# Editing an antibody against a ribonuclease P protein

A lysine on a helix of the target, the ribonuclease P protein component from Alteromonadales, met two aspartates and a tyrosine of the starting antibody Fv. Beside it lay strands bearing exposed hydrophobic side chains, flanked by arginines.

Target: MFDNATPAVSPSFTVLARKNTLSTPRLGITLAKKRIRKAHDRNRLKRLVRESFRHKQHNLPNVDIIVIGKSGADNLSNQEVFATLDKLWKKLNKRCGNS

Starting Fv: VH: QVQLVQSGGGLVQPGGSLRVSCAASGFALRDYFMDWVRQAPGKGFEWVGRSSMFALLGTTEYAASVRGRFTISRHTSEDLLYLELNTVKTEDTAVYFCARIHLPYEEFDLDNLAFDIWGQGTMVTVSS VL: DIQMTQSPSSVSASVGDRVIITCRASQGIDTYLAWYQQKPGRAPRLLIYDASTLHSGVPSRFSGRGSGTEFTLTINSLQPEDFATYYCQQSDENPLTFGGGTKVEIK

All structures and outcomes here were predicted by a model and remain unverified by experiment. Binder residues are marked heavy or light and numbered sequentially along each chain; unmarked residues belong to the target. Each design was compared with the template, the best binder so far.

## Heavy R30Y/D31L

Heavy R30 formed a salt bridge with target D3, and heavy D31 hydrogen-bonded to T21. Upon these edits, the complex was predicted to form far less readily. The tyrosine lay against F2 and T21, and the leucine against N20 and L22. This packing apparently could not replace the lost polar contacts.

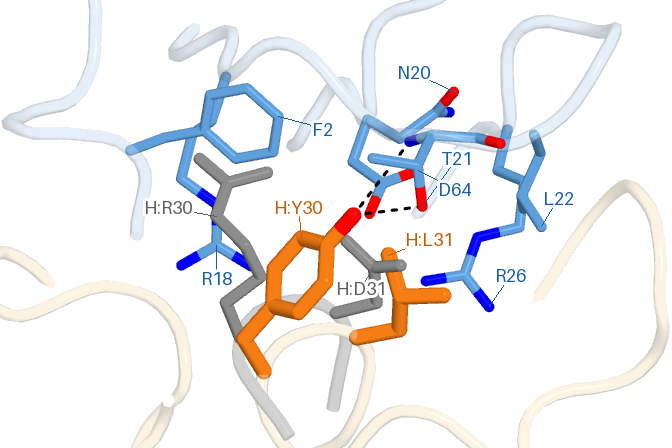
Heavy R30Y/D31L near target R18, T21 and L22, with old side chains gray, new ones orange and target residues blue. Only one of the repeated predictions is pictured each time, with dashes for its possible hydrogen bonds; a bond that most other predictions lack is treated as absent in the text.

## Heavy F54Y/E106D, light D30Y/Y32F

Heavy F54 nestled among A5, L16, R18, D64 and I66, and heavy E106 paired backbones with L27. Light D30 bridged to R42, and light Y32 hydrogen-bonded to K46. The edits sharply lowered predicted affinity. Heavy Y54 left A5 and L16, and both the R42 salt bridge and the K46 hydrogen bond disappeared. Any of these losses could have mattered.

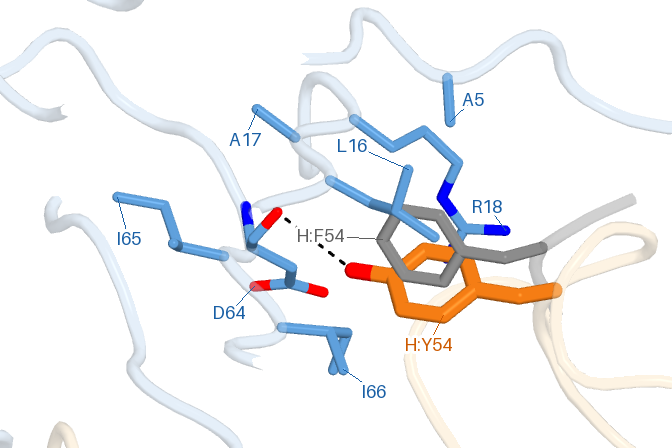
Heavy F54Y near target L16, R18, D64 and I66.

## Heavy M53F/A55D/L56P/E107Y

Heavy M53 touched R18 and D64, heavy A55 touched F2, and heavy L56 touched A5 and L16. Heavy E107 formed salt bridges with R50 and R54. In the model, the edits rendered the binder more potent at binding, and all four entered the template. Heavy Y107 lay across L27, I29 and R50, where a ring may have suited the partly nonpolar surface better than a charge. The other edits added no contacts, though none was tested alone.

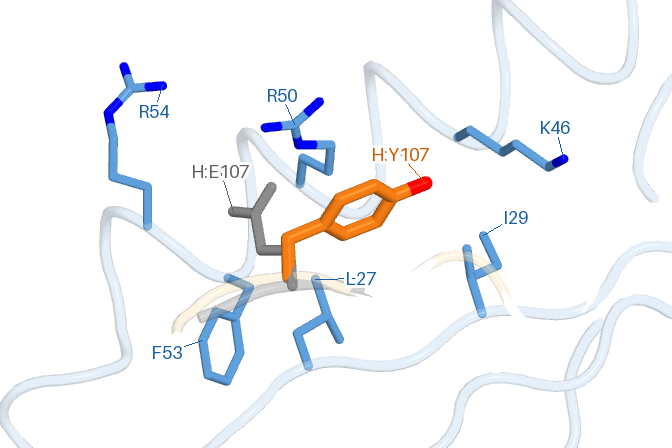
Heavy E107Y near target L27, I29 and R50.

## Heavy Y105F/Y107E

Heavy Y105 rested on L22, and heavy Y107 on L27, I29 and R50. The edited binder was a weaker predicted hit than the template. Heavy F105 made no lasting contact, while heavy E107 regained R54 but left I29. Lost packing probably outweighed the recovered salt bridge.

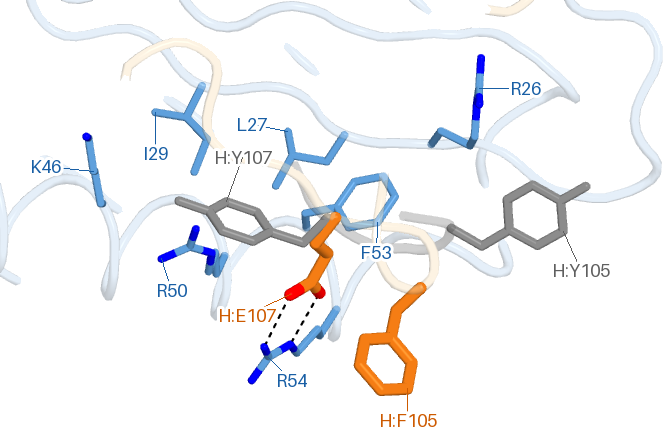
Heavy Y105F/Y107E near target L27, R50 and R54.

## Heavy R30I/Y107E

Heavy R30 leaned on T21, and heavy Y107 covered L27, I29 and R50. After editing, the modelled complex formed far less readily. Salt bridges to R50 and R54 returned, but evidently did not compensate for losing T21 and I29.

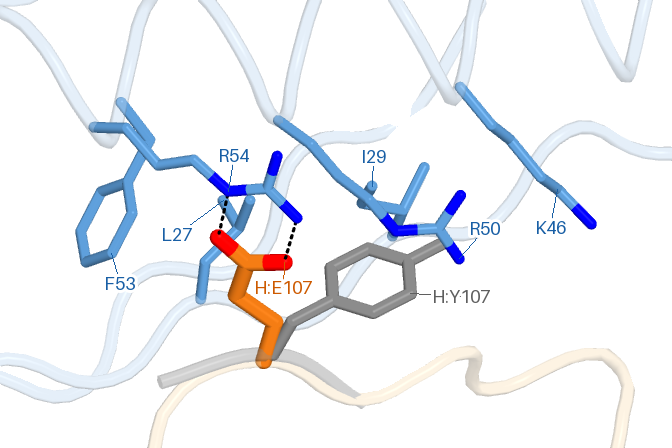
Heavy Y107E near target I29, R50 and R54.

## Heavy D109T/D111I

Both aspartates paired with K46, and heavy D111 also hydrogen-bonded to T30 and the L31 backbone. Replacing them greatly lowered computed affinity. The model could not place the binder reliably, plausibly because neutral side chains no longer balanced the lysine's charge.

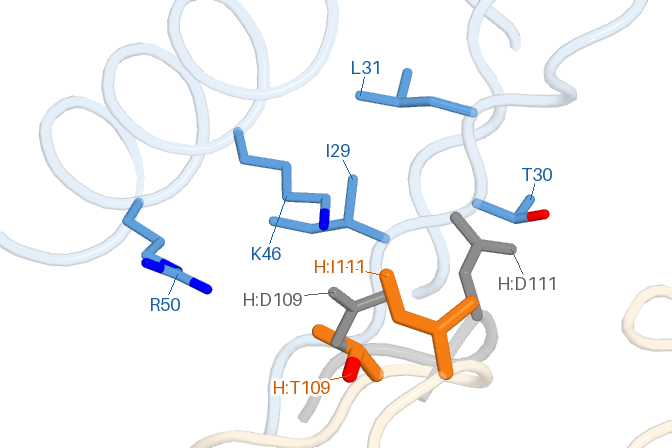
Heavy D109T/D111I near target T30, L31 and K46.

## Heavy D31Q/Y105E

Heavy D31 bonded to T21 and R26 but sat near acidic D64, while heavy Y105 touched L22. The edits were predicted to make binding more potent, and both joined the template. Heavy Q31 lay against R18, heavy E105 kept L22, and the backbones of heavy L103 and heavy P104 now bonded to R26. Relieved repulsion or the new grip on R26 may have helped.

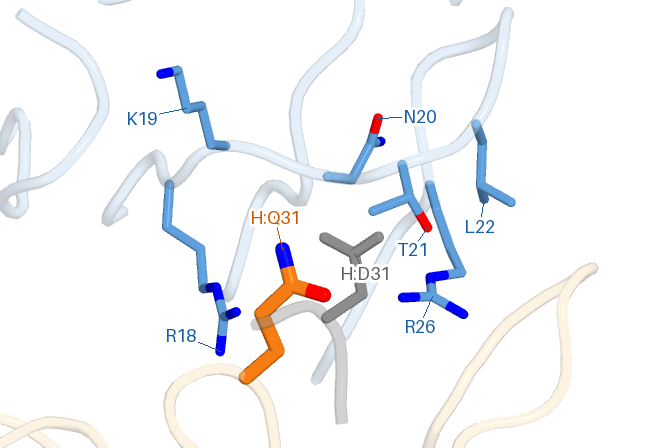
Heavy D31Q near target R18, T21 and R26.

## Heavy Y107G/D111F

Heavy Y107 covered L27, I29 and R50, and heavy D111 held T30, L31 and K46. This binder was a far weaker predicted hit, with no dependable placement. Glycine offered no side chain for packing, and phenylalanine probably fitted poorly among the aspartate's polar partners.

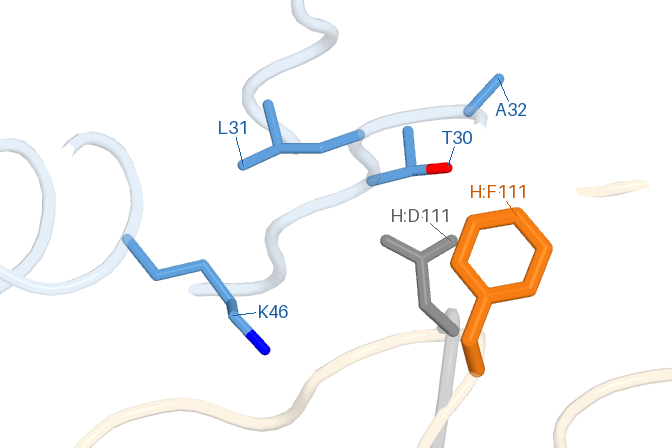
Heavy D111F near target T30, L31 and K46.

## Heavy Q31D/E105P/Y107E, light T31D

Heavy Q31 touched R18, heavy E105 touched L22, and heavy Y107 covered the I29 patch; light T31 had no regular partner. With these edits, the modelled complex formed much less readily. Heavy D31 again approached D64, while the L22 contact, the ring's packing on I29 and the CDR-H3 backbone bonds to R26 vanished. The cost was probably shared.

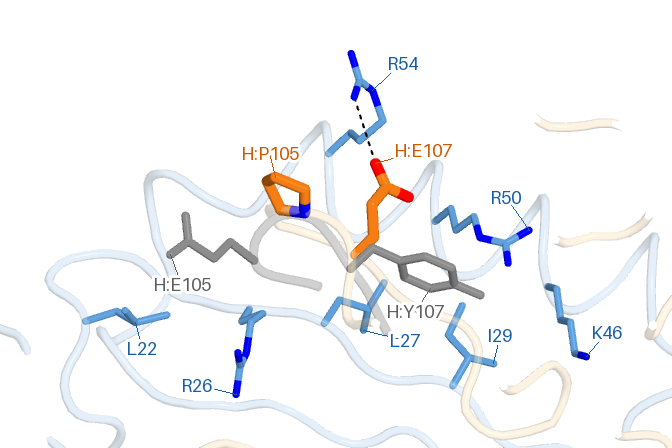
Heavy E105P/Y107E near target L22, R26 and R50.

## Heavy L57I/F108T

Heavy L57 touched I66 and I68, and heavy F108 lay over R26, L27, G28, D64 and I66. The edits cut predicted affinity steeply. Isoleucine kept its contacts and added L16, whereas threonine retained only backbone bonds to L27 and I29. Losing the ring seemed the likelier cause, since a glycine such as G28 leaves room for a large neighbour.

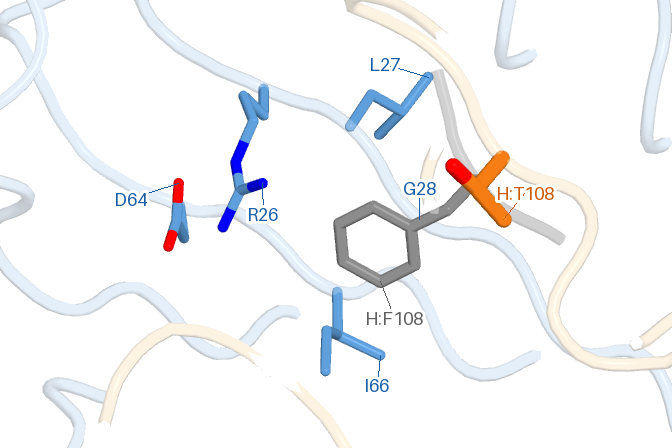
Heavy F108T near target R26, G28 and I66.

## Heavy P56F, light E93Q

Heavy P56 touched L16, and light E93 formed a salt bridge with K33. The edits left the binder far less potent in predicted binding. Phenylalanine additionally reached I68, but glutamine released K33 and the backbone bonds to R26 broke, losses that likely exceeded the gain.

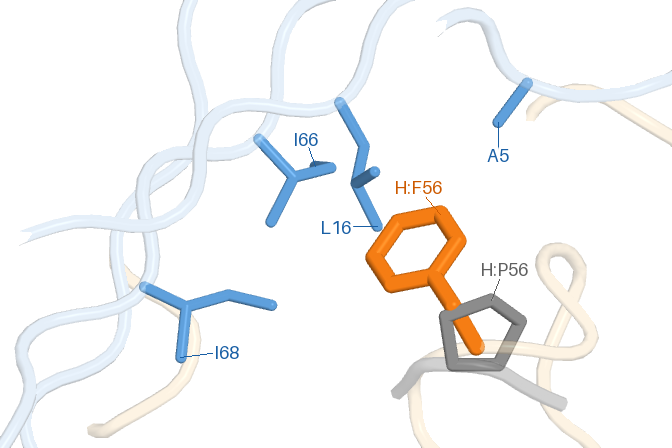
Heavy P56F near target L16 and I68.

## Heavy E105F/A114P

Heavy E105 touched L22, while heavy A114 had no consistent target contact. The result was a much weaker predicted hit than the template. Neither new residue engaged the target, and the backbone bonds to R26 went, suggesting an altered CDR-H3 shape.

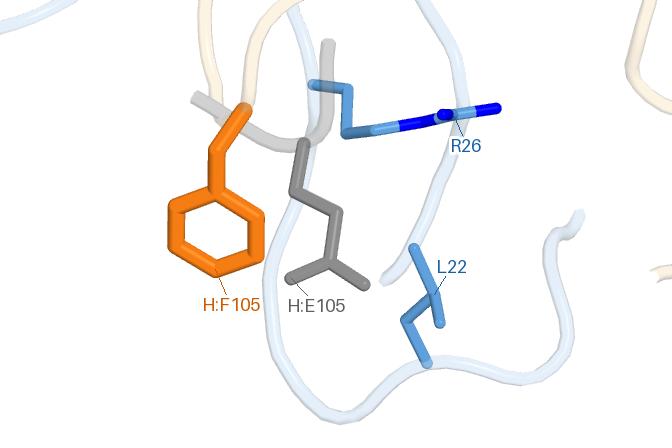
Heavy E105F near target L22 and R26.

## Heavy F53W/F54M/Y107Q, light E93W

Heavy F53 touched R18, heavy F54 touched A5 and L16, heavy Y107 covered the I29 patch, and light E93 paired with K33. Upon editing, the computed complex formed far less readily. Heavy W53 and heavy M54 actually touched more of the target, including D64 and I66. Losing the I29 packing, K33 salt bridge and R26 backbone bonds may have counted for more.

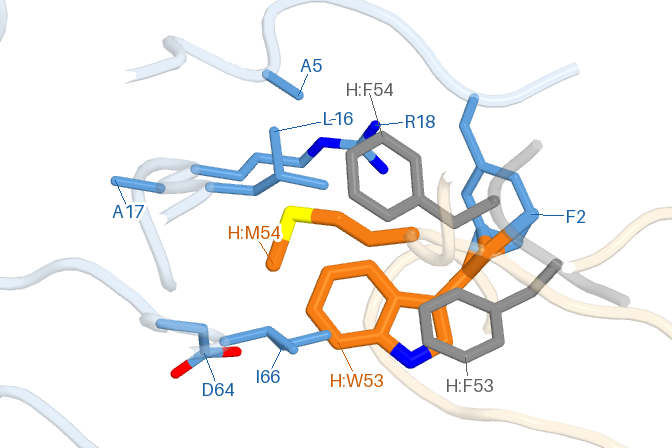
Heavy F53W/F54M near target L16, R18 and I66.

## Heavy L57V/P104L/F108Y, light Y32K

Heavy L57 touched I66 and I68, heavy P104 bonded to R26, heavy F108 covered G28 and its neighbours, and light Y32 bonded to K46. These edits lowered expected affinity severely. The binder shifted, valine touched only L16, leucine lost R26, and tyrosine kept only backbone bonds. Light K32 sat near R42 and K46, probably adding repulsion.

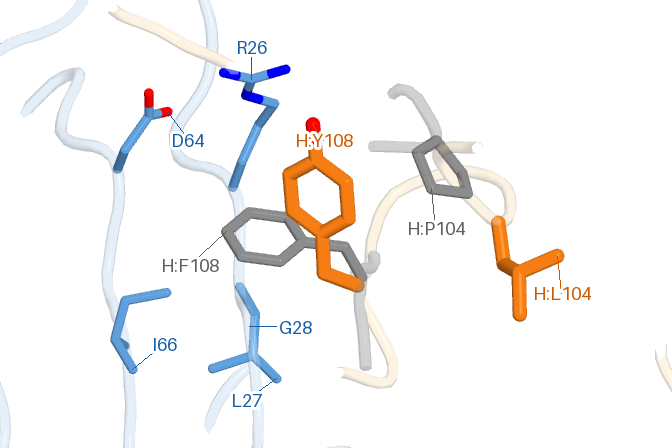
Heavy P104L/F108Y near target R26, G28 and I66.

## Heavy L57I/D109N/L110R, light D30I

Heavy L57 touched I66 and I68, heavy D109 bridged to K46, heavy L110 paired backbones with I29, and light D30 grazed A39 and N43. The edits rendered predicted binding far less potent, and no reliable arrangement emerged. Removing acids and adding arginine beside a basic surface was a plausible cause.

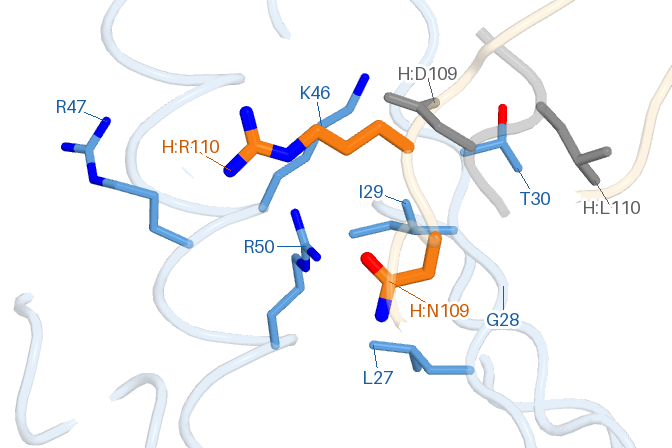
Heavy D109N/L110R, laid onto the template's pose, near target I29, K46 and R50.

## Heavy L57K/Y107V

Heavy L57 rested on I66 and I68, and heavy Y107 on L27, I29 and R50. This design was a far weaker computed hit. Lysine found no stable partner, and valine reached target F53 but missed I29. Charge seemed ill suited to the first patch, and a short side chain to the second.

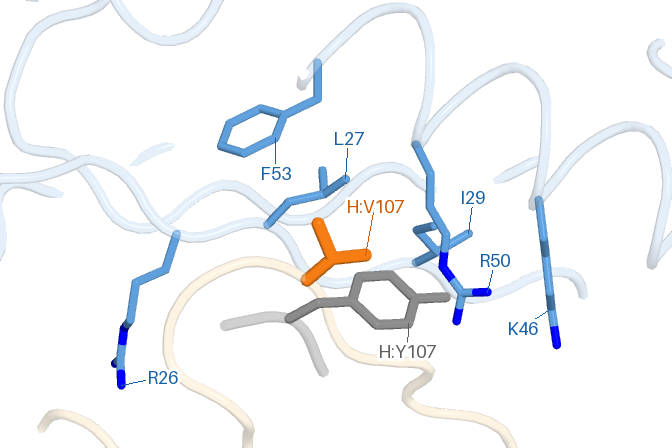
Heavy Y107V near target L27, I29 and F53.

## Heavy Q31D/E105F

Heavy Q31 touched R18, and heavy E105 touched L22. Upon these edits, the complex was predicted to form less readily. Phenylalanine kept L22, but heavy D31 returned near D64, its backbone bonding to R26 in place of CDR-H3. This again suggested a cost for aspartate here, without isolating it.

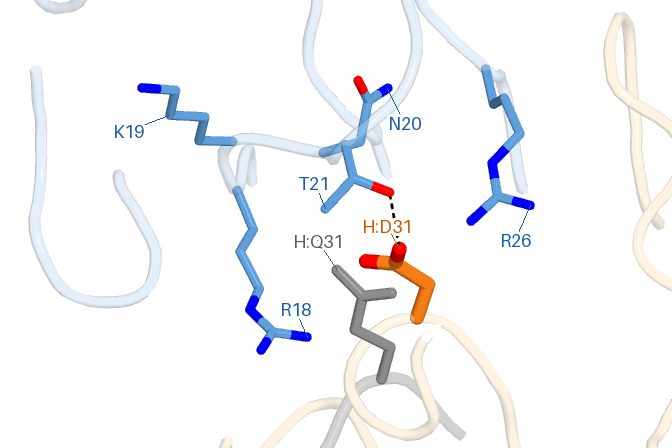
Heavy Q31D near target R18, T21 and R26.

## Heavy D31Q/M53F/A55D/L56P/Y105E/E107Y

The best design carried these six edits and was predicted, with a confidently modelled interface, to bind better than the start.

Final Fv: VH: QVQLVQSGGGLVQPGGSLRVSCAASGFALRQYFMDWVRQAPGKGFEWVGRSSFFDPLGTTEYAASVRGRFTISRHTSEDLLYLELNTVKTEDTAVYFCARIHLPEEYFDLDNLAFDIWGQGTMVTVSS VL: DIQMTQSPSSVSASVGDRVIITCRASQGIDTYLAWYQQKPGRAPRLLIYDASTLHSGVPSRFSGRGSGTEFTLTINSLQPEDFATYYCQQSDENPLTFGGGTKVEIK

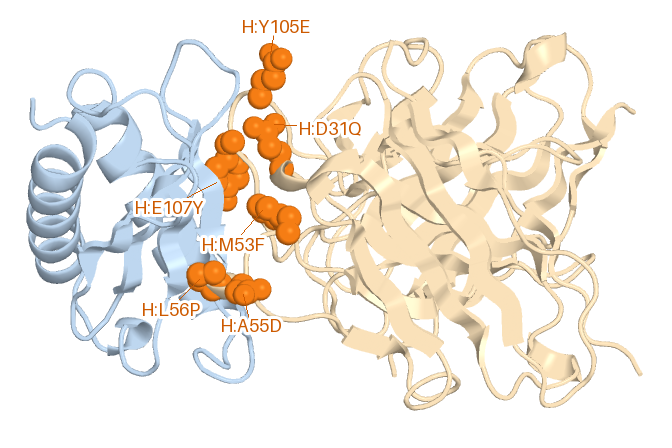
The final complex, with the target pale blue, the binder pale orange and side chains that differ from the start as orange spheres.

The predictions favored a CDR-H3 whose backbone paired with target L27 and I29 and bonded to R26. They preferred tyrosine at heavy 107 and phenylalanine at heavy 108 for packing, and aspartates at heavy 109 and 111 around K46. Light Y32 also held K46, while light D92 and light E93 met K33. Hydrophobic heavy F54, heavy P56 and heavy L57 covered L16, I66 and I68, and glutamine at heavy 31 was favored together with glutamate at heavy 105.

Because edits always came in groups, these preferences remained inferences. The predictions argued against removing acids near the target's lysines, adding positive charge, replacing the rings at heavy 107 and 108, or giving up the K33 salt bridge for extra packing elsewhere.